Q: The target is a sterol carrier protein from Bacillales: MTVKETIMTVVDKMNKDPEGIQGMNTVYQFDIYGVGNHQLHLKNDSAEYLEEEASEANCIIQMSEENFVKLLEGNLNPTTAFMTGKLKVKGDLSLAIKLQNLLDRYR

The starting binder is an antibody Fv: VH: QVQLVQSGAEVKKPGASVKVSCKASGYTSKVNQVNWVRQAPGQGLEWMGEIDWNNGFTYYDEKFQGRVTMTRDTSISTAYMELSRLRSDDTAVYYCARHTWISPYTFAYWGQGTTVTVSS VL: DIQMTQSPSFLSASVGDRVTITCRASQSDDNKLAWYQQKPEKAPKRLIYKLTRLSSGVPSRFSGSGSGTEFTLTISSLQPEDFATYYCQQRILFTATFGQGTKLEIK

A model of the two together, with the target as the first chain:
């Protein structure tokens, strides 16, 4: 699967069952080397994925394309990736932790 | 406003080590990495590396790999850069620098600089 | 290998002049380019971040532009306080690289 196909599977599940994102007003940014800077907007009990920097992000996740796909597929532990430098967080670390829970729920 | 206060000037002999400190004061929420940059007299800025504030993981520029060690003590809001096996061409001003959460890839805050002189 | 080359290395200009400093990179990672001003015996001051955005307190005579691997800092009407050395800086994945600098002096 491409990066886009993989993330859209997660986004579609969020929109089908928005309980896990209910009440959120959060912009996640994914800075994926080789792909580009994309954003996940969690607002109004819905999820939207944008292939651009549309607004200021609350949390930026920086990693390689290969590791991003593994993360989305559940083949990379996000805590281990953070502790070993495969994943960098810029901004609010508590939102990065919440993203892990969202991926566990919607993957 | 964030202030970065560095340790004072140092004079060292070749072969010695130096450890420069950088203490943050003021409001510092959402700081994720601390960077170190040096500048030899009359020369440009040279990035040395960074340390992740939260997990202690480091990235060093290849030029300094094996001689530089970056650490931090979160309990006193202080980052450290140690450069070993000093040479005369390590004479420089050493800066710590930090980003903001709005502009996370670039250095909005700089320490005042620490002059390190390496001479026999 | 990411290399940042500034041109010119040295520029002599008069108050009121429009000056342009160019930074060329061997690779790019959009929205991570910044420009810094440094006066003698002072720490650098960030002027521009995210390619085009002015840092707080920076006069509007400064502007940034560019795309791909070529980036430009422009001072529309040079003032006496603008005589300094200017650096571009980029981040690619986990590293940062500065250009070699451009010294701007009064003619």
């Amino acid at each position: 699967m491409t990066v886009k196909e993989t993330i859209m599977t997660v986004v579609d599940k969020m929109n089908k069952d928005p309980e896990g994102i209910q009440g959120m007003n959060t912009v996640y940014q994914f800075d994926i080397y080789g792909v580009g800077n994309h954003q996940l907007h969690l607002k109004n009990d819905s999820a939207e994925y944008l292939e651009e920097e549309a607004s200021e992000a609350n949390c930026i996740i920086q990693m390689s394309e290969e590791n991003f796909v593994k993360l989305l597929e559940g083949n990379l532990n996000p805590t281990t990736a953070f502790m070993t430098g495969k994943l960098k967080v810029k901004g609010d670390l508590s939102l990065a932790i919440k993203l892990q829970n969202l991926l566990d729920r919607y993957r | 406003q964030v202030q970065l206060v560095q340790s004072g000037a140092e004079v060292k002999k070749p072969g010695a080590s130096v450890k420069v400190s950088c203490k943050a004061s003021g409001y510092t929420s959402k700081v994720n990495q601390v960077n170190w940059v040096r500048q030899a007299p009359g020369q440009g800025l040279e990035w040395m590396g960074e340390i992740d504030w939260n997990n202690g993981f480091t990235y060093y520029d290849e030029k300094f790999q094996g001689r530089v060690t970056m650490t931090r003590d979160t309990s006193i809001s202080t980052a450290y850069m140690e450069l070993s096996r000093l040479r005369s061409d390590d004479t420089a001003v050493y800066y710590c620098a930090r980003h903001t959460w709005i502009s996370p890839y670039t250095f909005a805050y700089w320490g005042q600089g620490t002059t390190v002189t390496v001479s026999s | 290998d990411i290399q940042m080359t500034q041109s010119p290395s040295f520029l002599s200009a008069s108050v009121g002049d429009r000056v342009t400093i160019t930074c060329r990179a061997s690779q790019s990672d959009d929205n991570k380019l910044a420009w810094y001003q440094q006066k003698p015996e002072k720490a650098p001051k960030r002027l521009i971040y995210k390619l085009t955005r002015l840092s707080s307190g920076v006069p509007s005579r400064f502007s940034g532009s560019g795309s791909g691997t070529e980036f430009t800092l422009t001072i529309s009407s040079l003032q006496p306080e603008d005589f300094a050395t200017y650096y571009c800086q980029q981040r690619i994945l986990f590293t940062a690289t500065f250009g070699q600098g451009t010294k701007l002096e009064i003619k």

Where do they meet?

A: The site spans target strands carrying D31, Y33, Q62, K88 and K90, a helical patch at F82 to T84, and loop residues including E53, E56 and G85. Binder residues are marked VH or VL, and numbering is sequential along each chain. All structures and binding effects here are predictions, not measurements.

Q: What happens with VH N32L in CDR-H1 plus VH N55Y in CDR-H2?

A: VH N32 rests on target K90 and hydrogen-bonds to the G91 backbone, while VH N55 bonds to the target F82 backbone and touches F82 and M83. Computed binding goes down sharply, leaving no reliable pose. Losing those backbone bonds may be responsible, but neither edit can be singled out.

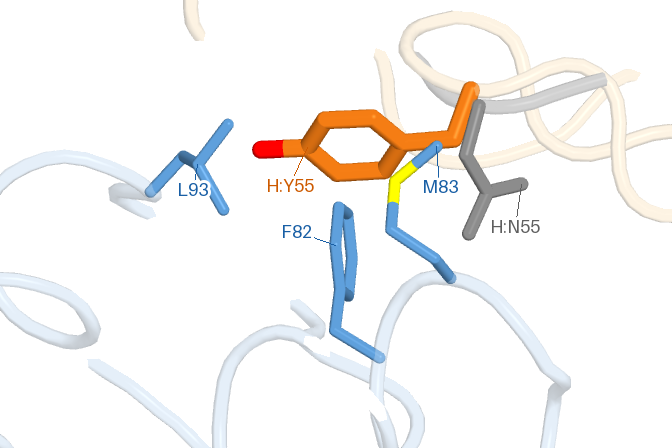
VH N55Y, overlaid on the earlier pose near target F82, M83 and L93, with the old side chain gray, the new orange and target residues blue. In every panel, a dashed line is a polar contact in that particular model; the description keeps to bonds found in a majority of the models.

Q: And VH Y105N in CDR-H3 with VL K32I in CDR-L1?

A: Both original residues hold target D31, the tyrosine by a hydrogen bond and the lysine by a salt bridge. This candidate scores far below the parent sequence and cannot be placed confidently. Removing both partners of that aspartate is a plausible cause.

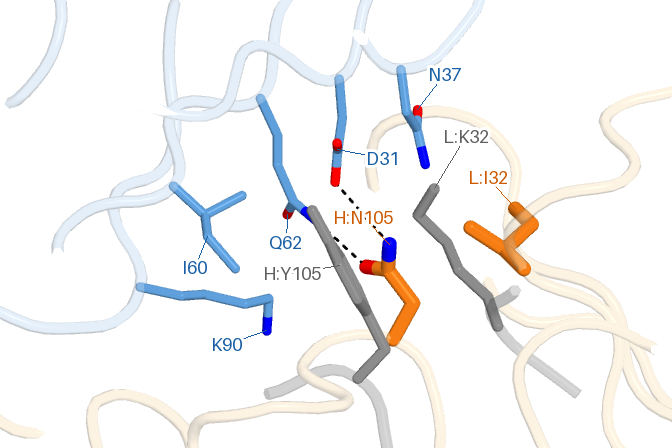
VH Y105N and VL K32I near target D31, N37, Q62 and K90.

Q: What about VL F94G in CDR-L3?

A: The phenylalanine lies against target Q62 and K88. Removing it is expected to hurt, and the pose becomes uncertain. Glycine probably gives up packing and loosens the loop.

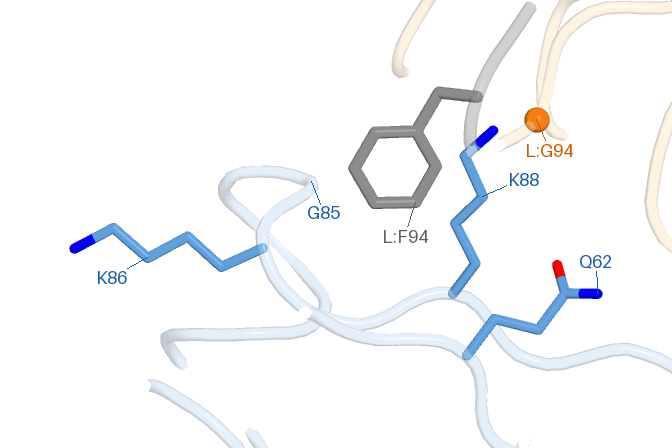
VL F94G near target Q62 and K88.

Q: And VL I92G, in the same loop?

A: The isoleucine leans on target Y33. Computed binding goes up greatly, and this candidate becomes the parent sequence. Glycine makes no lasting contact, but the VL L93 backbone switches its hydrogen bond from target Q62 to K88, VL K50 pairs with target E53, and VH Y105 bonds to target Q29. Shedding a branched side chain may let the interface settle differently.

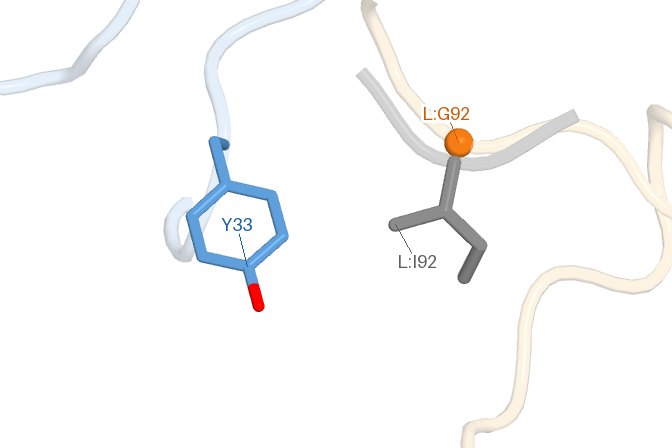
VL I92G beside target Y33.

Q: What does the neighbouring edit VL R91H do?

A: The arginine sits near target K88 and K90, positive beside positive. Histidine is predicted to be very damaging. It only grazes those lysines, and hydrogen bonds to target Q29 and Y33 disappear elsewhere. Easing repulsion should be favourable, so the local contacts do not explain this.

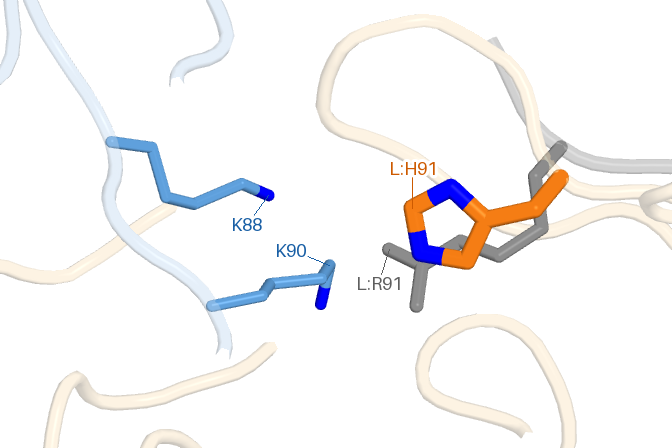
VL R91H beside target K88 and K90.

Q: How does VH Y59Q in CDR-H2 fare?

A: The tyrosine hydrogen-bonds to the target G85 backbone and packs against G85 and K88. The candidate scores far below the parent sequence. Glutamine keeps no steady contact, probably because it lacks the ring's reach and flat surface.

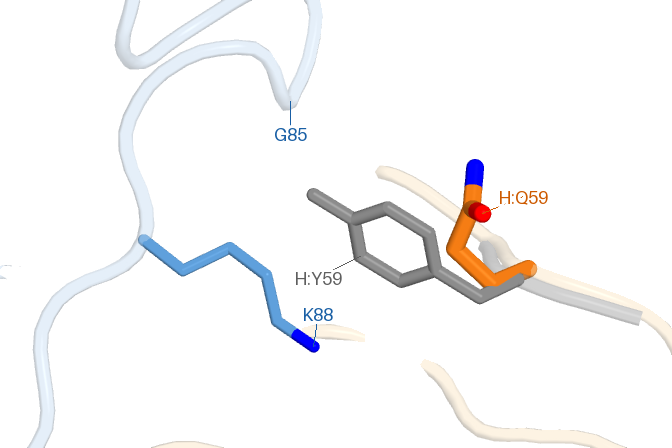
VH Y59Q near target G85 and K88.

Q: And VH Y59F?

A: This removes just the hydroxyl that bonds to target G85. Computed binding again goes down steeply. The ring still touches G85 but leaves K88, suggesting that the hydroxyl both anchors and positions it.

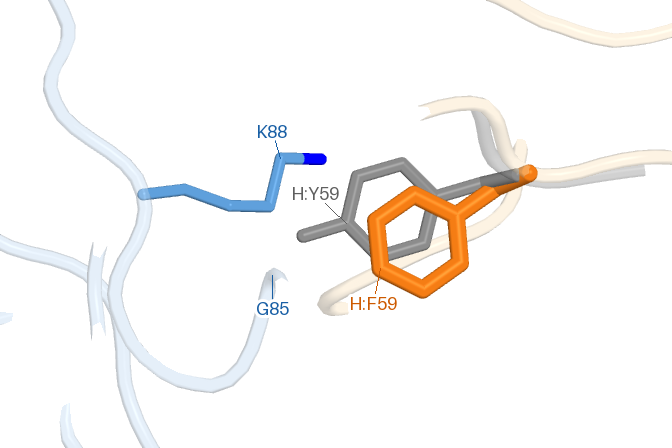
VH Y59F near target G85 and K88.

Q: What about VL L93R in CDR-L3?

A: The leucine nestles among target Y33, Q62 and M63, with its backbone bonded to K88. Arginine is expected to hurt badly. It retains only the Y33 contact, and VH Y59 loses its packing too. A long, charged side chain seems to fit this spot poorly.

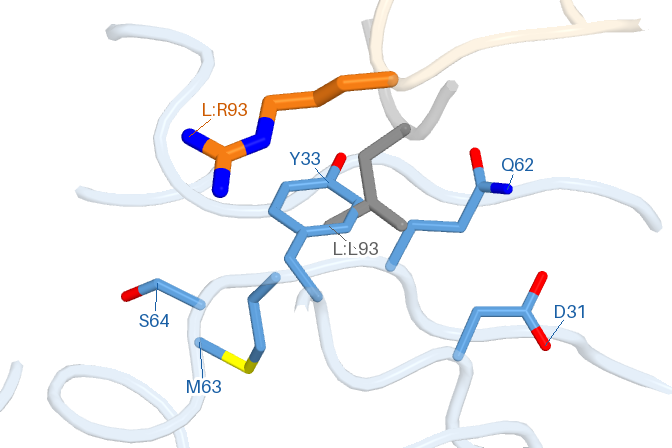
VL L93R among target Y33, Q62 and M63.

Q: Suppose VH Y59Q is combined with VL N31H in CDR-L1?

A: The tyrosine bonds to target G85 and the asparagine to target E53. Together the edits are predicted to be highly damaging. Histidine keeps the E53 bond and adds packing, while glutamine merely brushes target K88. VH Y59Q could account for the drop, given its effect alone.

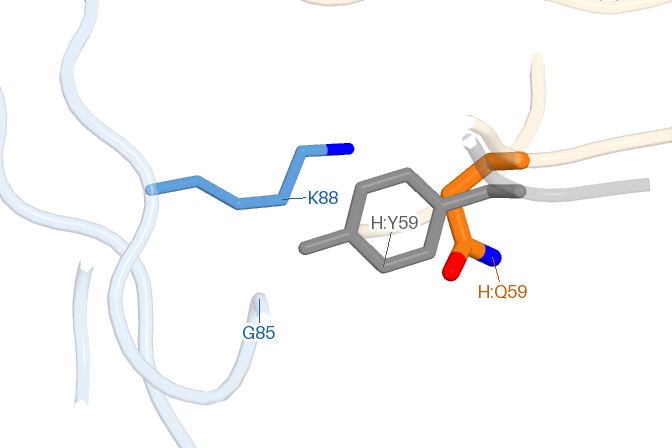
VH Y59Q in the paired candidate, near target G85 and K88.

Q: What does VH Y105N do by itself?

A: Here the tyrosine bonds to target Q29 and D31 and touches K90. The edit is predicted to be tolerated, with little change, and is not kept. Asparagine bonds to target Q62 instead, perhaps compensating. That casts suspicion on VL K32I in the earlier pair, although the parent sequence differs.

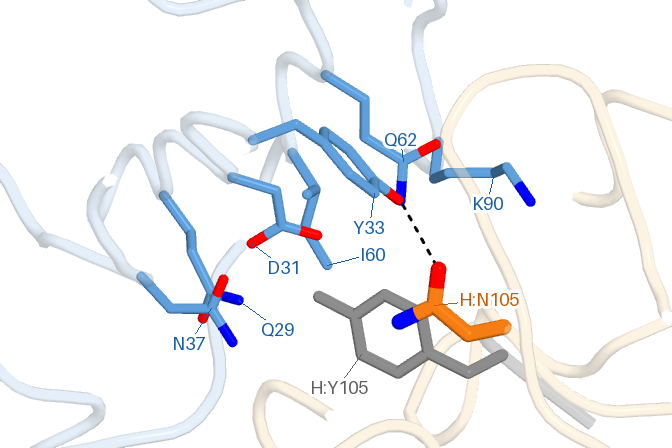
VH Y105N among target Q29, D31, Q62 and K90.

Q: And VH Q33D in CDR-H1?

A: The glutamine hydrogen-bonds to target K90 and the V89 backbone. Computed binding goes up, and the edit joins the parent sequence. Aspartate forms a salt bridge with K90, so charge pairing likely outweighs the lost neutral bonds.

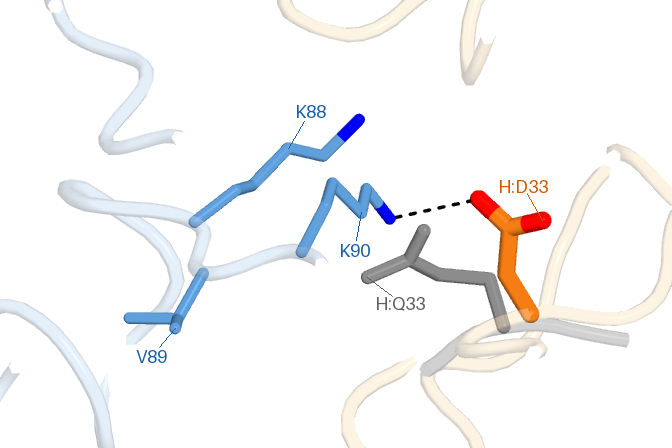
VH Q33D beside target K88, V89 and K90.

Q: How about VH E50P in CDR-H2?

A: The glutamate forms a salt bridge with target K88. Proline scores far below it, with no dependable pose. The edit removes the lysine's partner and may also distort the strand supporting this loop.

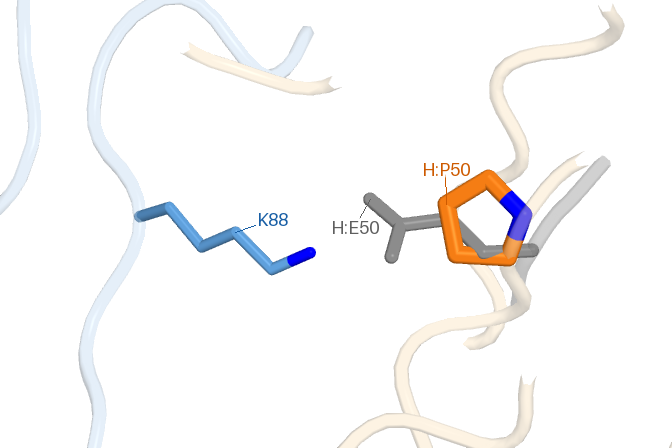
VH E50P beside target K88.

Q: What does VH Y105N do with VH D33 in place?

A: The tyrosine now bonds to target Q29, D31 and N37. Computed binding stays about level, so the parent sequence is unchanged. Asparagine finds target Y33 this time, suggesting that several polar partners can serve this position.

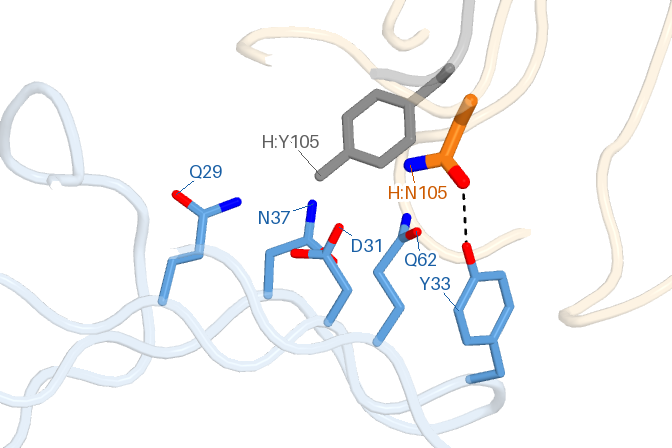
VH Y105N among target Q29, D31, Y33 and N37.

Q: And VH H99E together with VH Y105N, both in CDR-H3?

A: The histidine has no stable target contact, and the tyrosine has the bonds just described. The pair is predicted to be advantageous, and both edits are carried forward. VH E99 forms a salt bridge with target K90, and VH N105 bonds to target Q62. Elsewhere, VL K32 pairs with target D31, VL K50 with target E56, and VH W101 bonds to the target G91 backbone. Since VH Y105N alone is neutral, the added acid probably drives the gain, though the edits may cooperate.

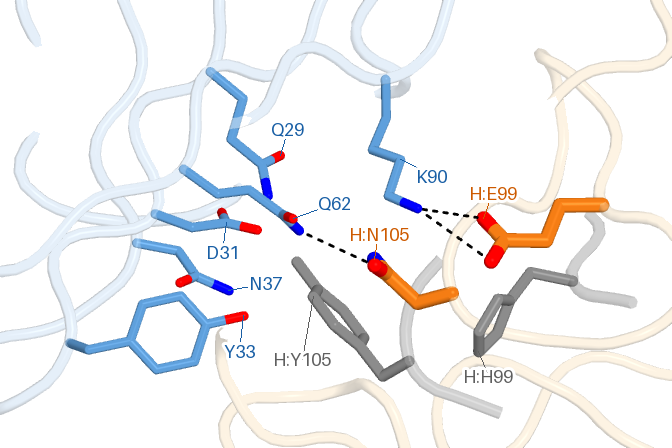
VH H99E and VH Y105N near target D31, Q62 and K90.

Q: What about VL R91G in CDR-L3?

A: The arginine still lies near target K88 and K90. The candidate scores about level with the parent sequence and is not adopted. Glycine skims target Y33, while salt bridges to target E56 vanish elsewhere, possibly offsetting reduced repulsion. Arginine thus looks dispensable, and histidine's penalty may reflect its own shape.

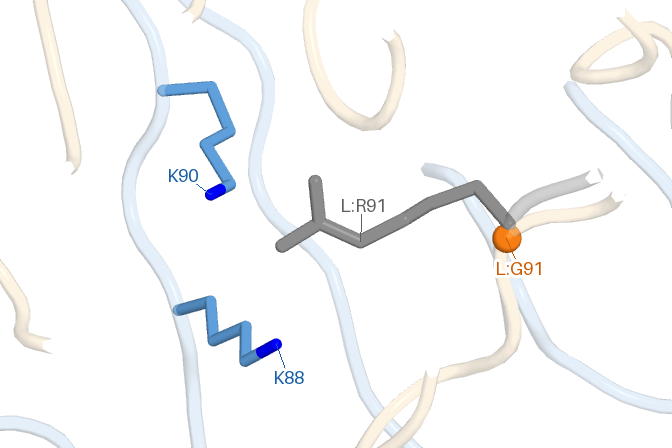
VL R91G beside target K88 and K90.

Q: How does VL L93Y fare?

A: The leucine remains against target Y33, Q62 and M63. Computed binding goes down a long way. Tyrosine touches Y33 and bonds to its backbone, but loses Q62, M63 and the backbone bond to target K88. Like arginine, it is probably too large to sit as leucine does.

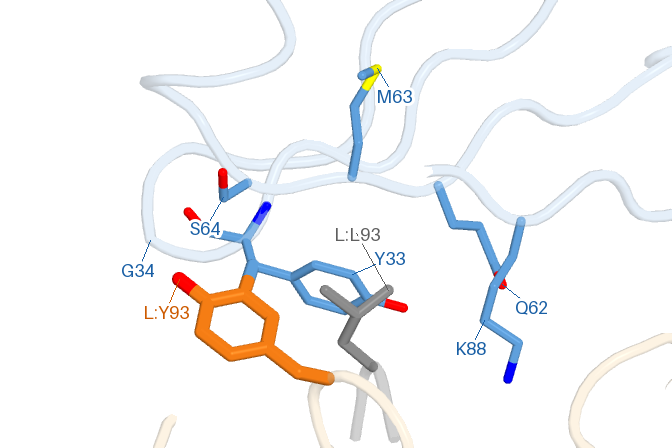
VL L93Y among target Y33, Q62, M63 and K88.

Q: And next door, VL F94N?

A: In this parent sequence the phenylalanine has only glancing contact with target G85 and K88. Asparagine is expected to hurt severely. It still brushes K88, so direct contacts explain little. With glycine also unfavourable, the ring may be supporting the binder's own shape.

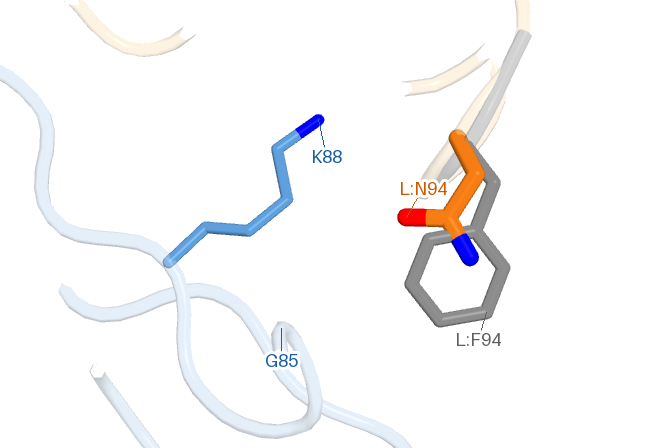
VL F94N near target G85 and K88.

Q: What does VL R53T in CDR-L2 do?

A: The arginine makes a salt bridge with target E56. The candidate scores below the parent sequence. Threonine holds no steady contact, and VL K50 also lets go of E56. Lost charge pairing is a tentative explanation, since VL R91G loses the same bridges without a net cost.

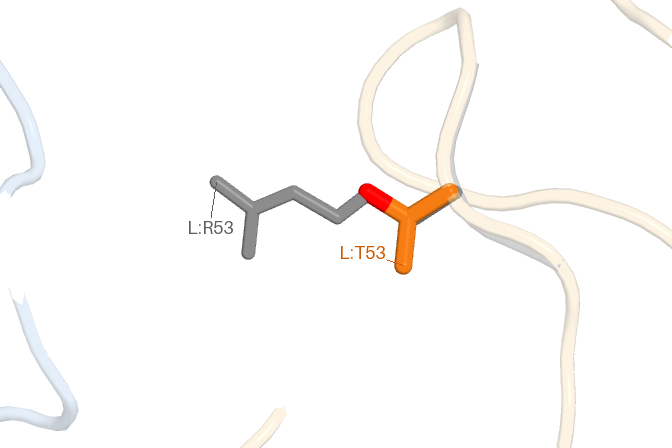
VL R53T, with the old binder overlaid on the new pose and no target residue close enough to draw.

Q: Which candidate is best overall?

A: The one carrying VL I92G, VH Q33D, VH H99E and VH Y105N, which scores far above the start and has a confidently predicted interface: VH: QVQLVQSGAEVKKPGASVKVSCKASGYTSKVNDVNWVRQAPGQGLEWMGEIDWNNGFTYYDEKFQGRVTMTRDTSISTAYMELSRLRSDDTAVYYCARETWISPNTFAYWGQGTTVTVSS VL: DIQMTQSPSFLSASVGDRVTITCRASQSDDNKLAWYQQKPEKAPKRLIYKLTRLSSGVPSRFSGSGSGTEFTLTISSLQPEDFATYYCQQRGLFTATFGQGTKLEIK

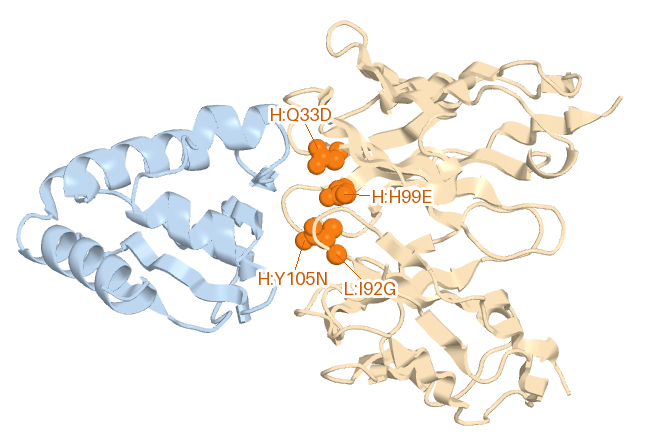
The final complex, with the target pale blue, the binder pale orange and side chains that differ from the start as orange spheres.

Q: What does this target want from a binder?

A: The predictions favour acids at VH 33, 50 and 99 around target K88 and K90. More tentatively, they favour bases at VL 32, 50 and 53 facing target D31, E53 and E56. They prefer tyrosine at VH 59 for the target G85 backbone, leucine at VL 93 against target Y33, Q62 and M63, and glycine and phenylalanine flanking it at VL 92 and 94. VH 105 accepts tyrosine or asparagine, and VL 91 arginine or glycine.

They argue against enlarging VL L93, removing the VH Y59 hydroxyl or the VL F94 ring, placing histidine at VL 91 or proline at VH 50, and swapping both backbone-binding asparagines, VH N32 and VH N55, for bulkier, less polar residues.